The target was a type II toxin-antitoxin system YafQ family toxin from an unclassified Bifidobacterium.

Target sequence: MYELSFSKEFLRDAKKLKKKHYDMGKLYEVFHVLERGDAETLRRKYRDHQLKGDLKAYRELHVEADWLLIYRVEENILLITLMRTGSHDQLLR

Starting nanobody (VHH), numbered sequentially along the chain: QVQLVESGGALVQPGGSLRLSCAASGFTLRDSLVRWYRQAPGKEREWVAGMLMIANPTSYEDSVKGRFTISRDDARNTVYLQMNSLKPEDTAVYYCNVVGDRNYWGQGTQVTVSS

In silico complex, binder last:
Amino acid sequence: MYELSFSKEFLRDAKKLKKKHYDMGKLYEVFHVLERGDAETLRRKYRDHQLKGDLKAYRELHVEADWLLIYRVEENILLITLMRTGSHDQLLR
Amino acid sequence: QVQLVESGGALVQPGGSLRLSCAASGFTLRDSLVRWYRQAPGKEREWVAGMLMIANPTSYEDSVKGRFTISRDDARNTVYLQMNSLKPEDTAVYYCNVVGDRNYWGQGTQVTVSS
């Protein structure tokens, strides 16, 4: 079981998505999968993968097709920090 | 300093109802994920229910679905757990947990369901 933490950037992103009427229940479903460490569901349903290059400390999954969640895992303390969420355009800037 | 205070635990007969409260100070619950956990004697702490406060979606453990309802009062910075149709197996210390910049835990409130 992993503990979750929200970065300030994630909170700001999530509030924007709520204002745009995204289905935030889908995001909440992902939290359950992350906390239990269900790697099969992350890979199969959410296309979870490690980011490359300078961002390889982070992972990315798709809540749905153009809805990304970027997060970091600290395995030694079983902590997942949610870093950013939103569309490709919003996160690429 | 963040504090979470649970209240409302009591002794109740099977089939009865209770409402638990989790009041927060030093932190605004609107930017968090609030969860209820419970721990019976000799058992591990288990998740019961949660609400993503940013946007209201809720989730429940299967054994409490339809009996327990989580709700919020943002003006009082408080989350509630309405527990109906209580059973002896619901007997536990109930803990409030808040996910924000860190994980915060309350001290717990005792619920006892016994005839």

All structures and binding outcomes described here were computed, and none was confirmed by experiment.

Leu33Thr was predicted to impair the binder's engagement with the target severely. In CDR1, Leu33 had rested against target Phe6 and Tyr28, whereas the threonine variant could not be placed reliably. A shorter, more polar side chain probably covered these aromatic rings poorly.

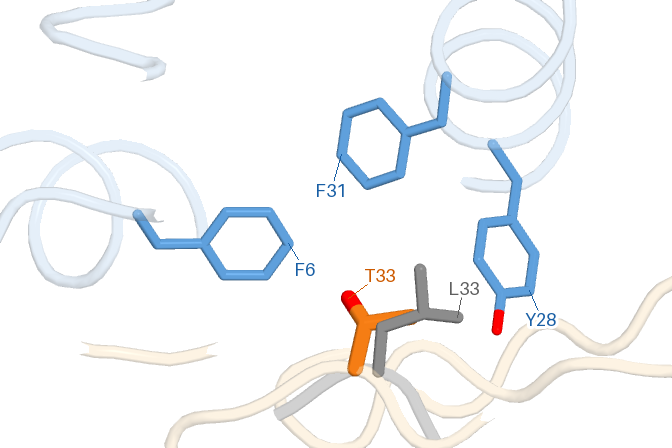
Leu33Thr beside target Phe6, Tyr28 and Phe31, with the old side chain in gray, the new one in orange and target residues in blue. In every panel, a dashed line is a polar contact in that particular model; the discussion ignores those that don't recur across predictions.

The Met51Arg+Asp101Thr variant was expected to bind more strongly than the parent sequence. In CDR2, Met51 had only grazed target Tyr28, while Arg51 formed a backbone hydrogen bond to it, as did binder Leu52 and Pro57. In CDR3, Thr101 gave up the aspartate's backbone hydrogen bond to target Ser5 and touched the target only lightly. Neither change could be credited alone, and both were carried forward.

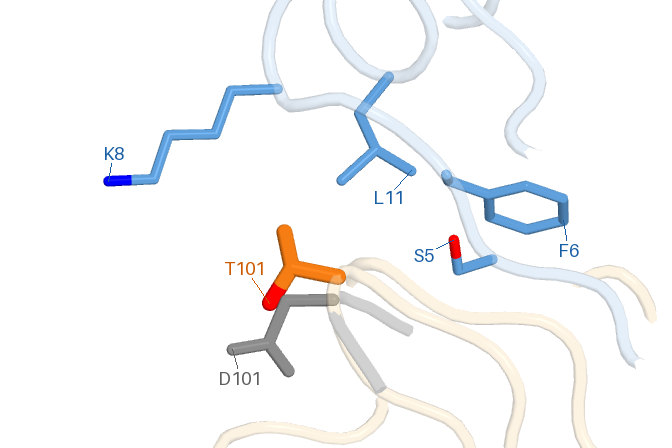
Asp101Thr with target Ser5, Phe6, Lys8 and Leu11.

For Leu52Phe+Ser59Leu, both in CDR2, the computed binding outlook was strongly negative. Phe52 lay against target Phe6 and Phe31, and Leu59 kept the serine's contact with target Tyr28. The backbone hydrogen bonds to Tyr28 from binder positions 51, 52 and 57 disappeared, possibly outweighing the added hydrophobic contact.

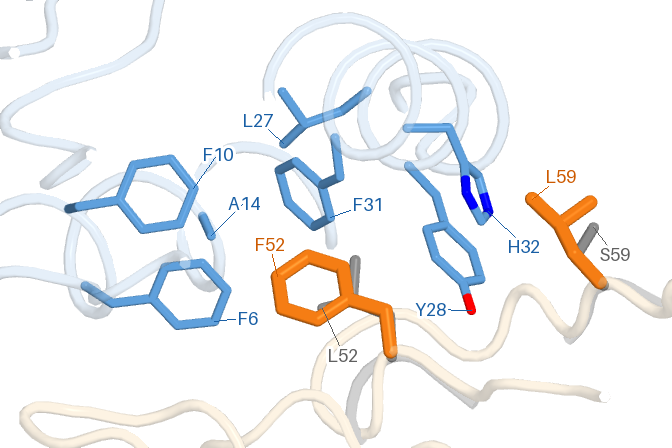
Leu52Phe+Ser59Leu with target residues including Phe6, Tyr28, Phe31 and His32.

When Arg51Gly+Ala55Gly was applied, predicted binding fell sharply. Ala55 had touched target Lys18 and Met24, but glycine merely brushed Lys18. Backbone hydrogen bonds to target Tyr28 were lost at binder positions 50, 51 and 57. Two additional glycines may have left CDR2 too flexible to hold its shape.

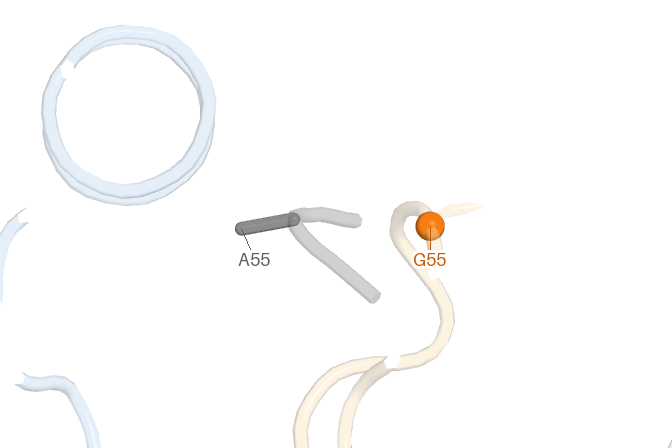
Ala55Gly, with the old binder superimposed on the new pose and no target residue near enough to be drawn.

Against the parent sequence, Arg30Ser lost heavily on predicted affinity. Neither residue at this CDR1 position made a persistent target contact, so direct interactions did not explain the result. Binder residues 51, 52 and 57 again lost their hydrogen bonds to target Tyr28, suggesting an indirect effect on the pose.

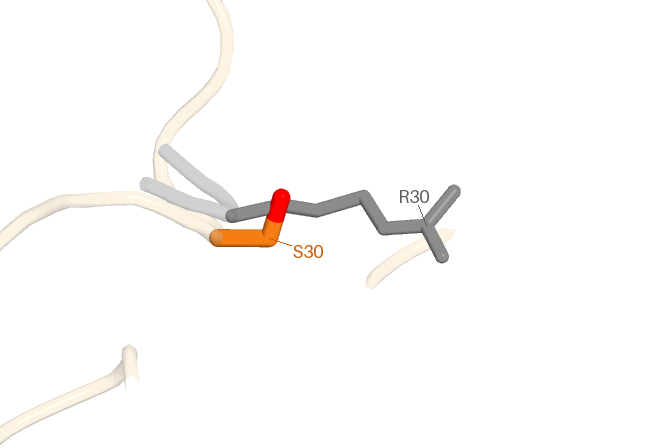
Arg30Ser, with no target residue within drawing range.

Ser59Leu alone was predicted to impair engagement greatly. Leucine extended the serine's contact with target Tyr28 to neighboring Glu29, but the same backbone hydrogen bonds to Tyr28 were lost. The larger side chain appeared to fit poorly with the CDR2 arrangement of this Arg51-containing parent sequence.

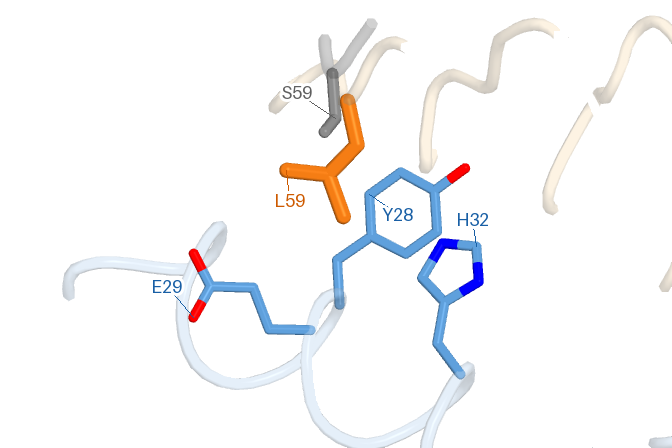
Ser59Leu with target Tyr28, Glu29 and His32.

The Arg51Met+Ser59Leu variant showed stronger modelled binding than the parent sequence. Leu59 now spanned target Tyr28, Glu29 and His32 along one helix face, while the restored Met51 hardly touched Tyr28. Binder residues 51, 52 and 57 lost their Tyr28 hydrogen bonds here too, but Asp31, Ile54 and Gly100 gained contacts with target Leu11, Ala14 and Ser5, respectively. Since only position 51 distinguished this variant from the preceding one, Leu59 apparently suited methionine there far better than arginine. Both changes were carried forward.

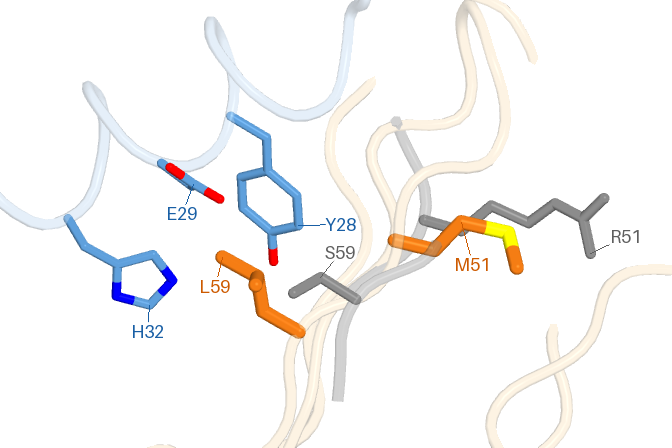
Arg51Met+Ser59Leu with target Tyr28, Glu29 and His32.

The predicted binding outlook for Leu52Tyr was very unfavorable. Tyrosine met the same target residues as leucine, Phe6, Tyr28 and Phe31, while binder Asp31 lost target Leu11 and Gly100 lost its hydrogen bond to target Ser5. Placing a hydroxyl group in this hydrophobic pocket without an evident partner may have been costly.

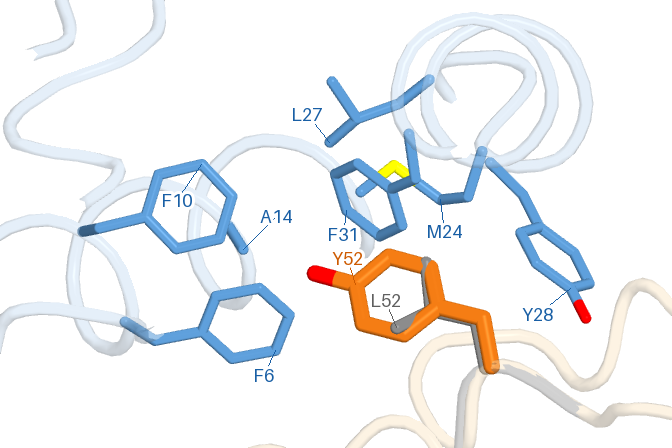
Leu52Tyr among target residues including Phe6, Phe10, Tyr28 and Phe31.

With Gly50Asn+Thr101Leu, computed binding stayed about level. Asn50 replaced the glycine's backbone hydrogen bond to target Tyr28 with a packing contact, and Leu101 reached target Ser7 in addition to Lys8. Binder Leu52 and Pro57 regained hydrogen bonds to Tyr28, but framework Trp47 lost target His32. Gains and losses seemed to cancel, and the parent sequence was retained.

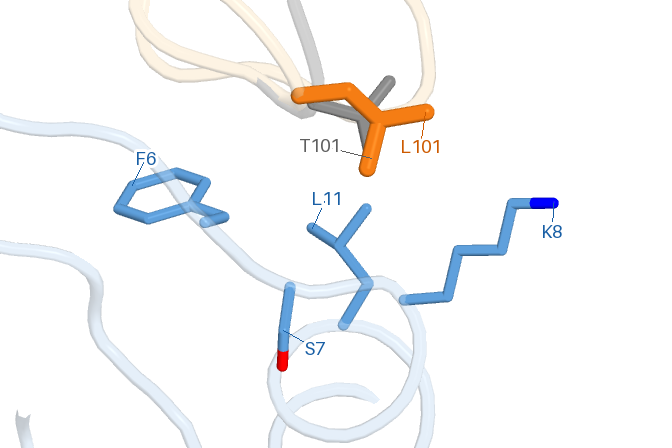
Thr101Leu with target Phe6, Ser7, Lys8 and Leu11.

Against the parent sequence, Leu52Phe won on predicted affinity. Phenylalanine kept the leucine's contacts with target Phe6, Tyr28 and Phe31 and also reached Phe10, while binder Ile54 gained target Lys18. The ring probably filled this aromatic pocket more completely than leucine, without the polar hydroxyl of tyrosine. Its earlier poor showing had come alongside the unfavorable Arg51 and Leu59 pairing. Phe52 was carried forward.

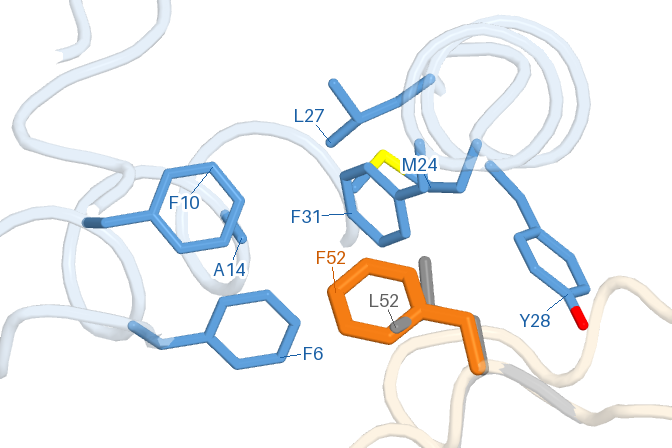
Leu52Phe among target residues including Phe6, Phe10, Tyr28 and Phe31.

On taking Leu59Phe, the binder was expected to engage the target far less well. The ring lay against target Gly25 and Tyr28, abandoning the leucine's contacts with Glu29 and His32. Binder Phe52 lost target Phe10 and Tyr28, and Gly50 lost its hydrogen bond, although Trp47 gained one to Tyr28. The bulkier residue seemed to disturb the fit around that tyrosine.

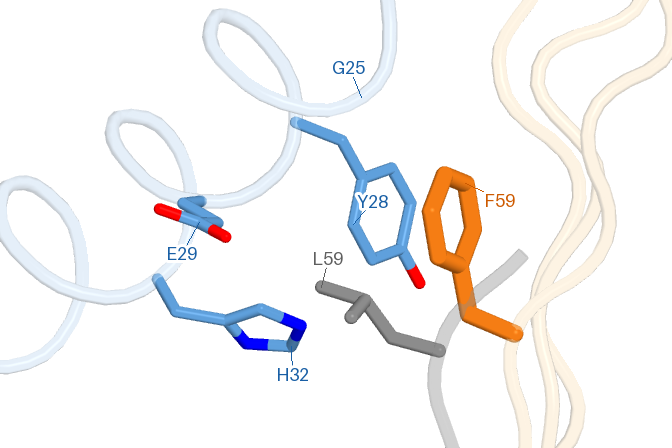
Leu59Phe with target Gly25, Tyr28, Glu29 and His32.

The Phe52Leu+Gly100Tyr variant was predicted to bind more weakly than the parent sequence. Leu52 retained target Tyr28 and Phe31 but not Phe6 or Phe10. In CDR3, Tyr100 kept the backbone pairing with target Phe6 and touched Leu11, but lost the hydrogen bond to Ser5. The decline was consistent with the earlier preference for Phe52, and the tyrosine's own effect remained unresolved.

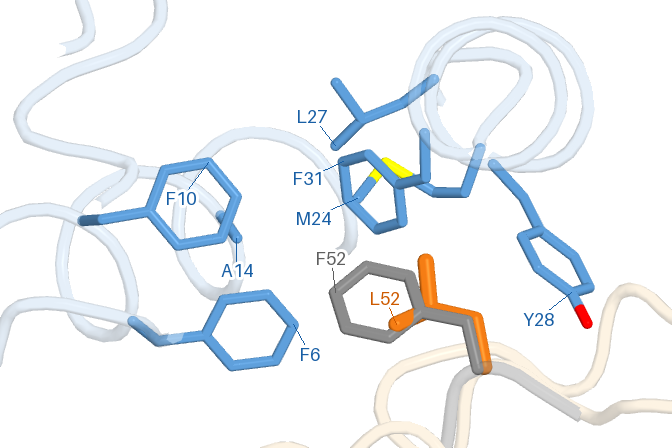
Phe52Leu among target residues including Phe6, Phe10, Tyr28 and Phe31.

For Leu59Asn, the modelled binding outlook was negative. Asparagine touched only target Tyr28, giving up Glu29 and His32, and binder Phe52 lost target Phe10. Though similar to leucine in size, the polar amide apparently covered this helix face less well.

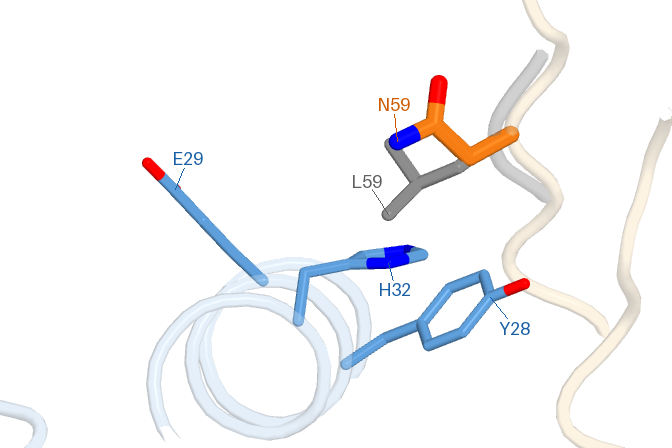
Leu59Asn with target Tyr28, Glu29 and His32.

Applying Met51Phe+Thr58Asn lowered predicted binding substantially. Both original CDR2 residues had only skimmed target Tyr28; Phe51 did the same, and Asn58 made no lasting contact. Nearby, binder Gly50 and Phe52 lost their interactions with Tyr28, and Ile54 lost target Ala14. One or both changes may therefore have altered how the loop was presented.

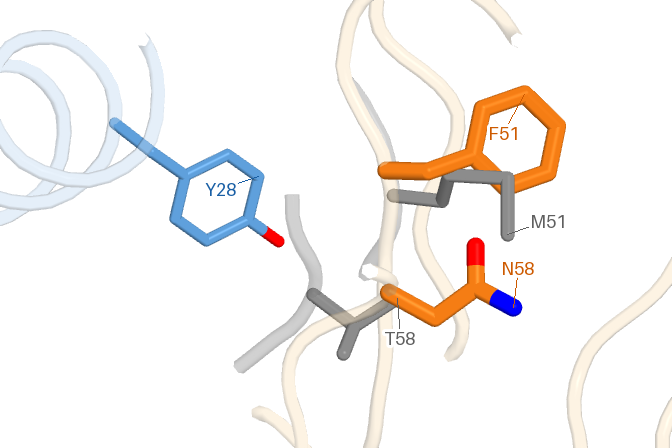
Met51Phe+Thr58Asn with target Tyr28.

Ser32Leu+Ala55Arg lost to the parent sequence by a wide margin in computed affinity. In CDR1, Leu32 reached target Leu11, where serine had only brushed Phe6. Arg55 kept the alanine's contacts with target Lys18 and Met24 and added a hydrogen bond to His21. However, binder Phe52, Ile54 and Leu59 lost target Phe10, Lys15 and Glu29, respectively. Added bulk, or a positive charge near the target's lysines, may have unseated CDR2.

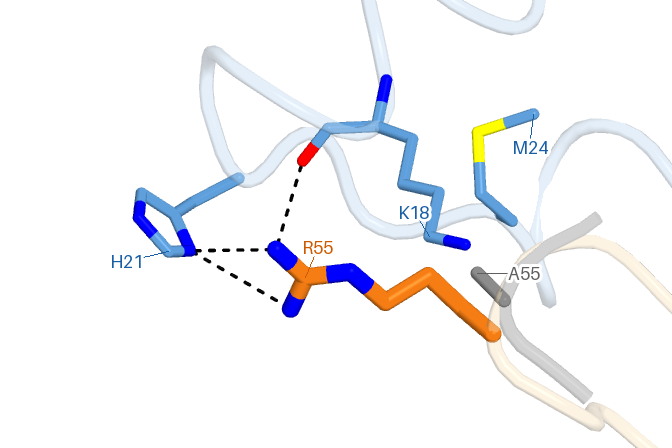
Ala55Arg with target Lys18, His21 and Met24.

Asp31Ala+Leu33Gly was predicted to weaken engagement drastically, and no dependable pose emerged. In the parent sequence, Asp31 had touched target Leu11 and formed a salt bridge with Lys15, while Leu33 covered target Phe6 and Tyr28. The variant removed both a complementary charge and a hydrophobic contact from CDR1, and their shares of the loss could not be separated.

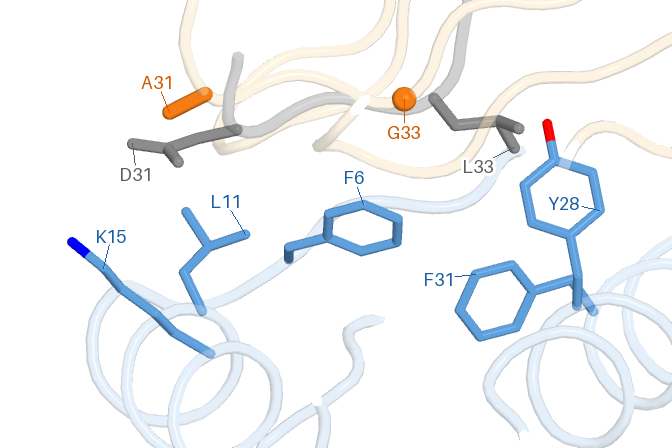
Asp31Ala+Leu33Gly with target Phe6, Leu11, Lys15, Tyr28 and Phe31.

The Leu33Tyr+Gly100Ala variant was expected to bind much more weakly than the parent sequence. Tyr33 kept the leucine's contacts, added target Phe31 and hydrogen-bonded to Tyr28. Ala100 retained the backbone pairing with target Phe6 but lost the bond to Ser5, and binder Asn103 lost its hydrogen bond to target Glu3. Crowding at either position could have offset the new interactions.

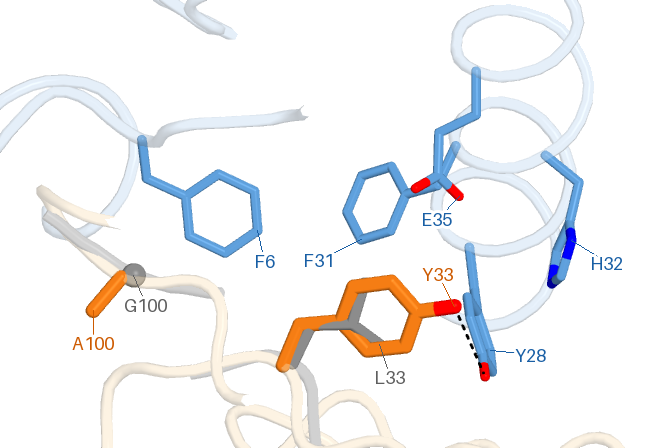
Leu33Tyr+Gly100Ala with target residues including Phe6, Tyr28 and Phe31.

The best design overall carried Leu52Phe+Ser59Leu+Asp101Thr relative to the start. It was predicted to bind far better than the starting nanobody, with a confidently modelled interface.

Final sequence: QVQLVESGGALVQPGGSLRLSCAASGFTLRDSLVRWYRQAPGKEREWVAGMFMIANPTLYEDSVKGRFTISRDDARNTVYLQMNSLKPEDTAVYYCNVVGTRNYWGQGTQVTVSS

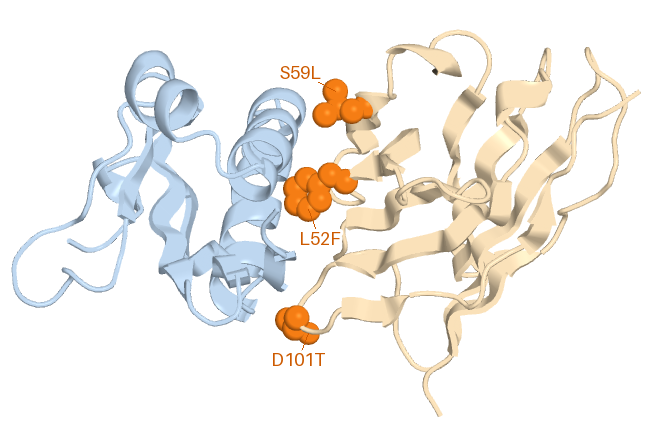
The final complex, with the target in pale blue, the binder in pale orange and side chains that differ from the start as orange spheres.

Overall, the predictions favored closely fitted nonpolar side chains against the target's aromatic surface of Phe6, Phe10, Tyr28 and Phe31. In the binder, this meant phenylalanine at 52, leucine at 33 and, when paired with Met51, leucine at 59 along target Tyr28, Glu29 and His32. Binder Ile54, Ala55 and Pro57 covered the adjoining helices, Trp47 met target His32, and Gly50 hydrogen-bonded to Tyr28. Polar contacts completed the interface: binder Asp31 and Arg35 formed salt bridges with target Lys15 and Glu35, while Gly100 and Asn103 hydrogen-bonded to the target strand from Glu3 to Phe6, aided by packing from Val99. Several of these positions were never varied alone, so their requirements remained uncertain.

The predictions disfavored threonine at binder position 33, tyrosine at 52, phenylalanine or asparagine at 59, Arg51 together with Leu59, and serine in place of the non-contacting Arg30. Variants that replaced Ala55 or Gly100 also fared worse, though always with a second change. New contacts tended to pay off in predicted binding only when the surrounding fit was preserved.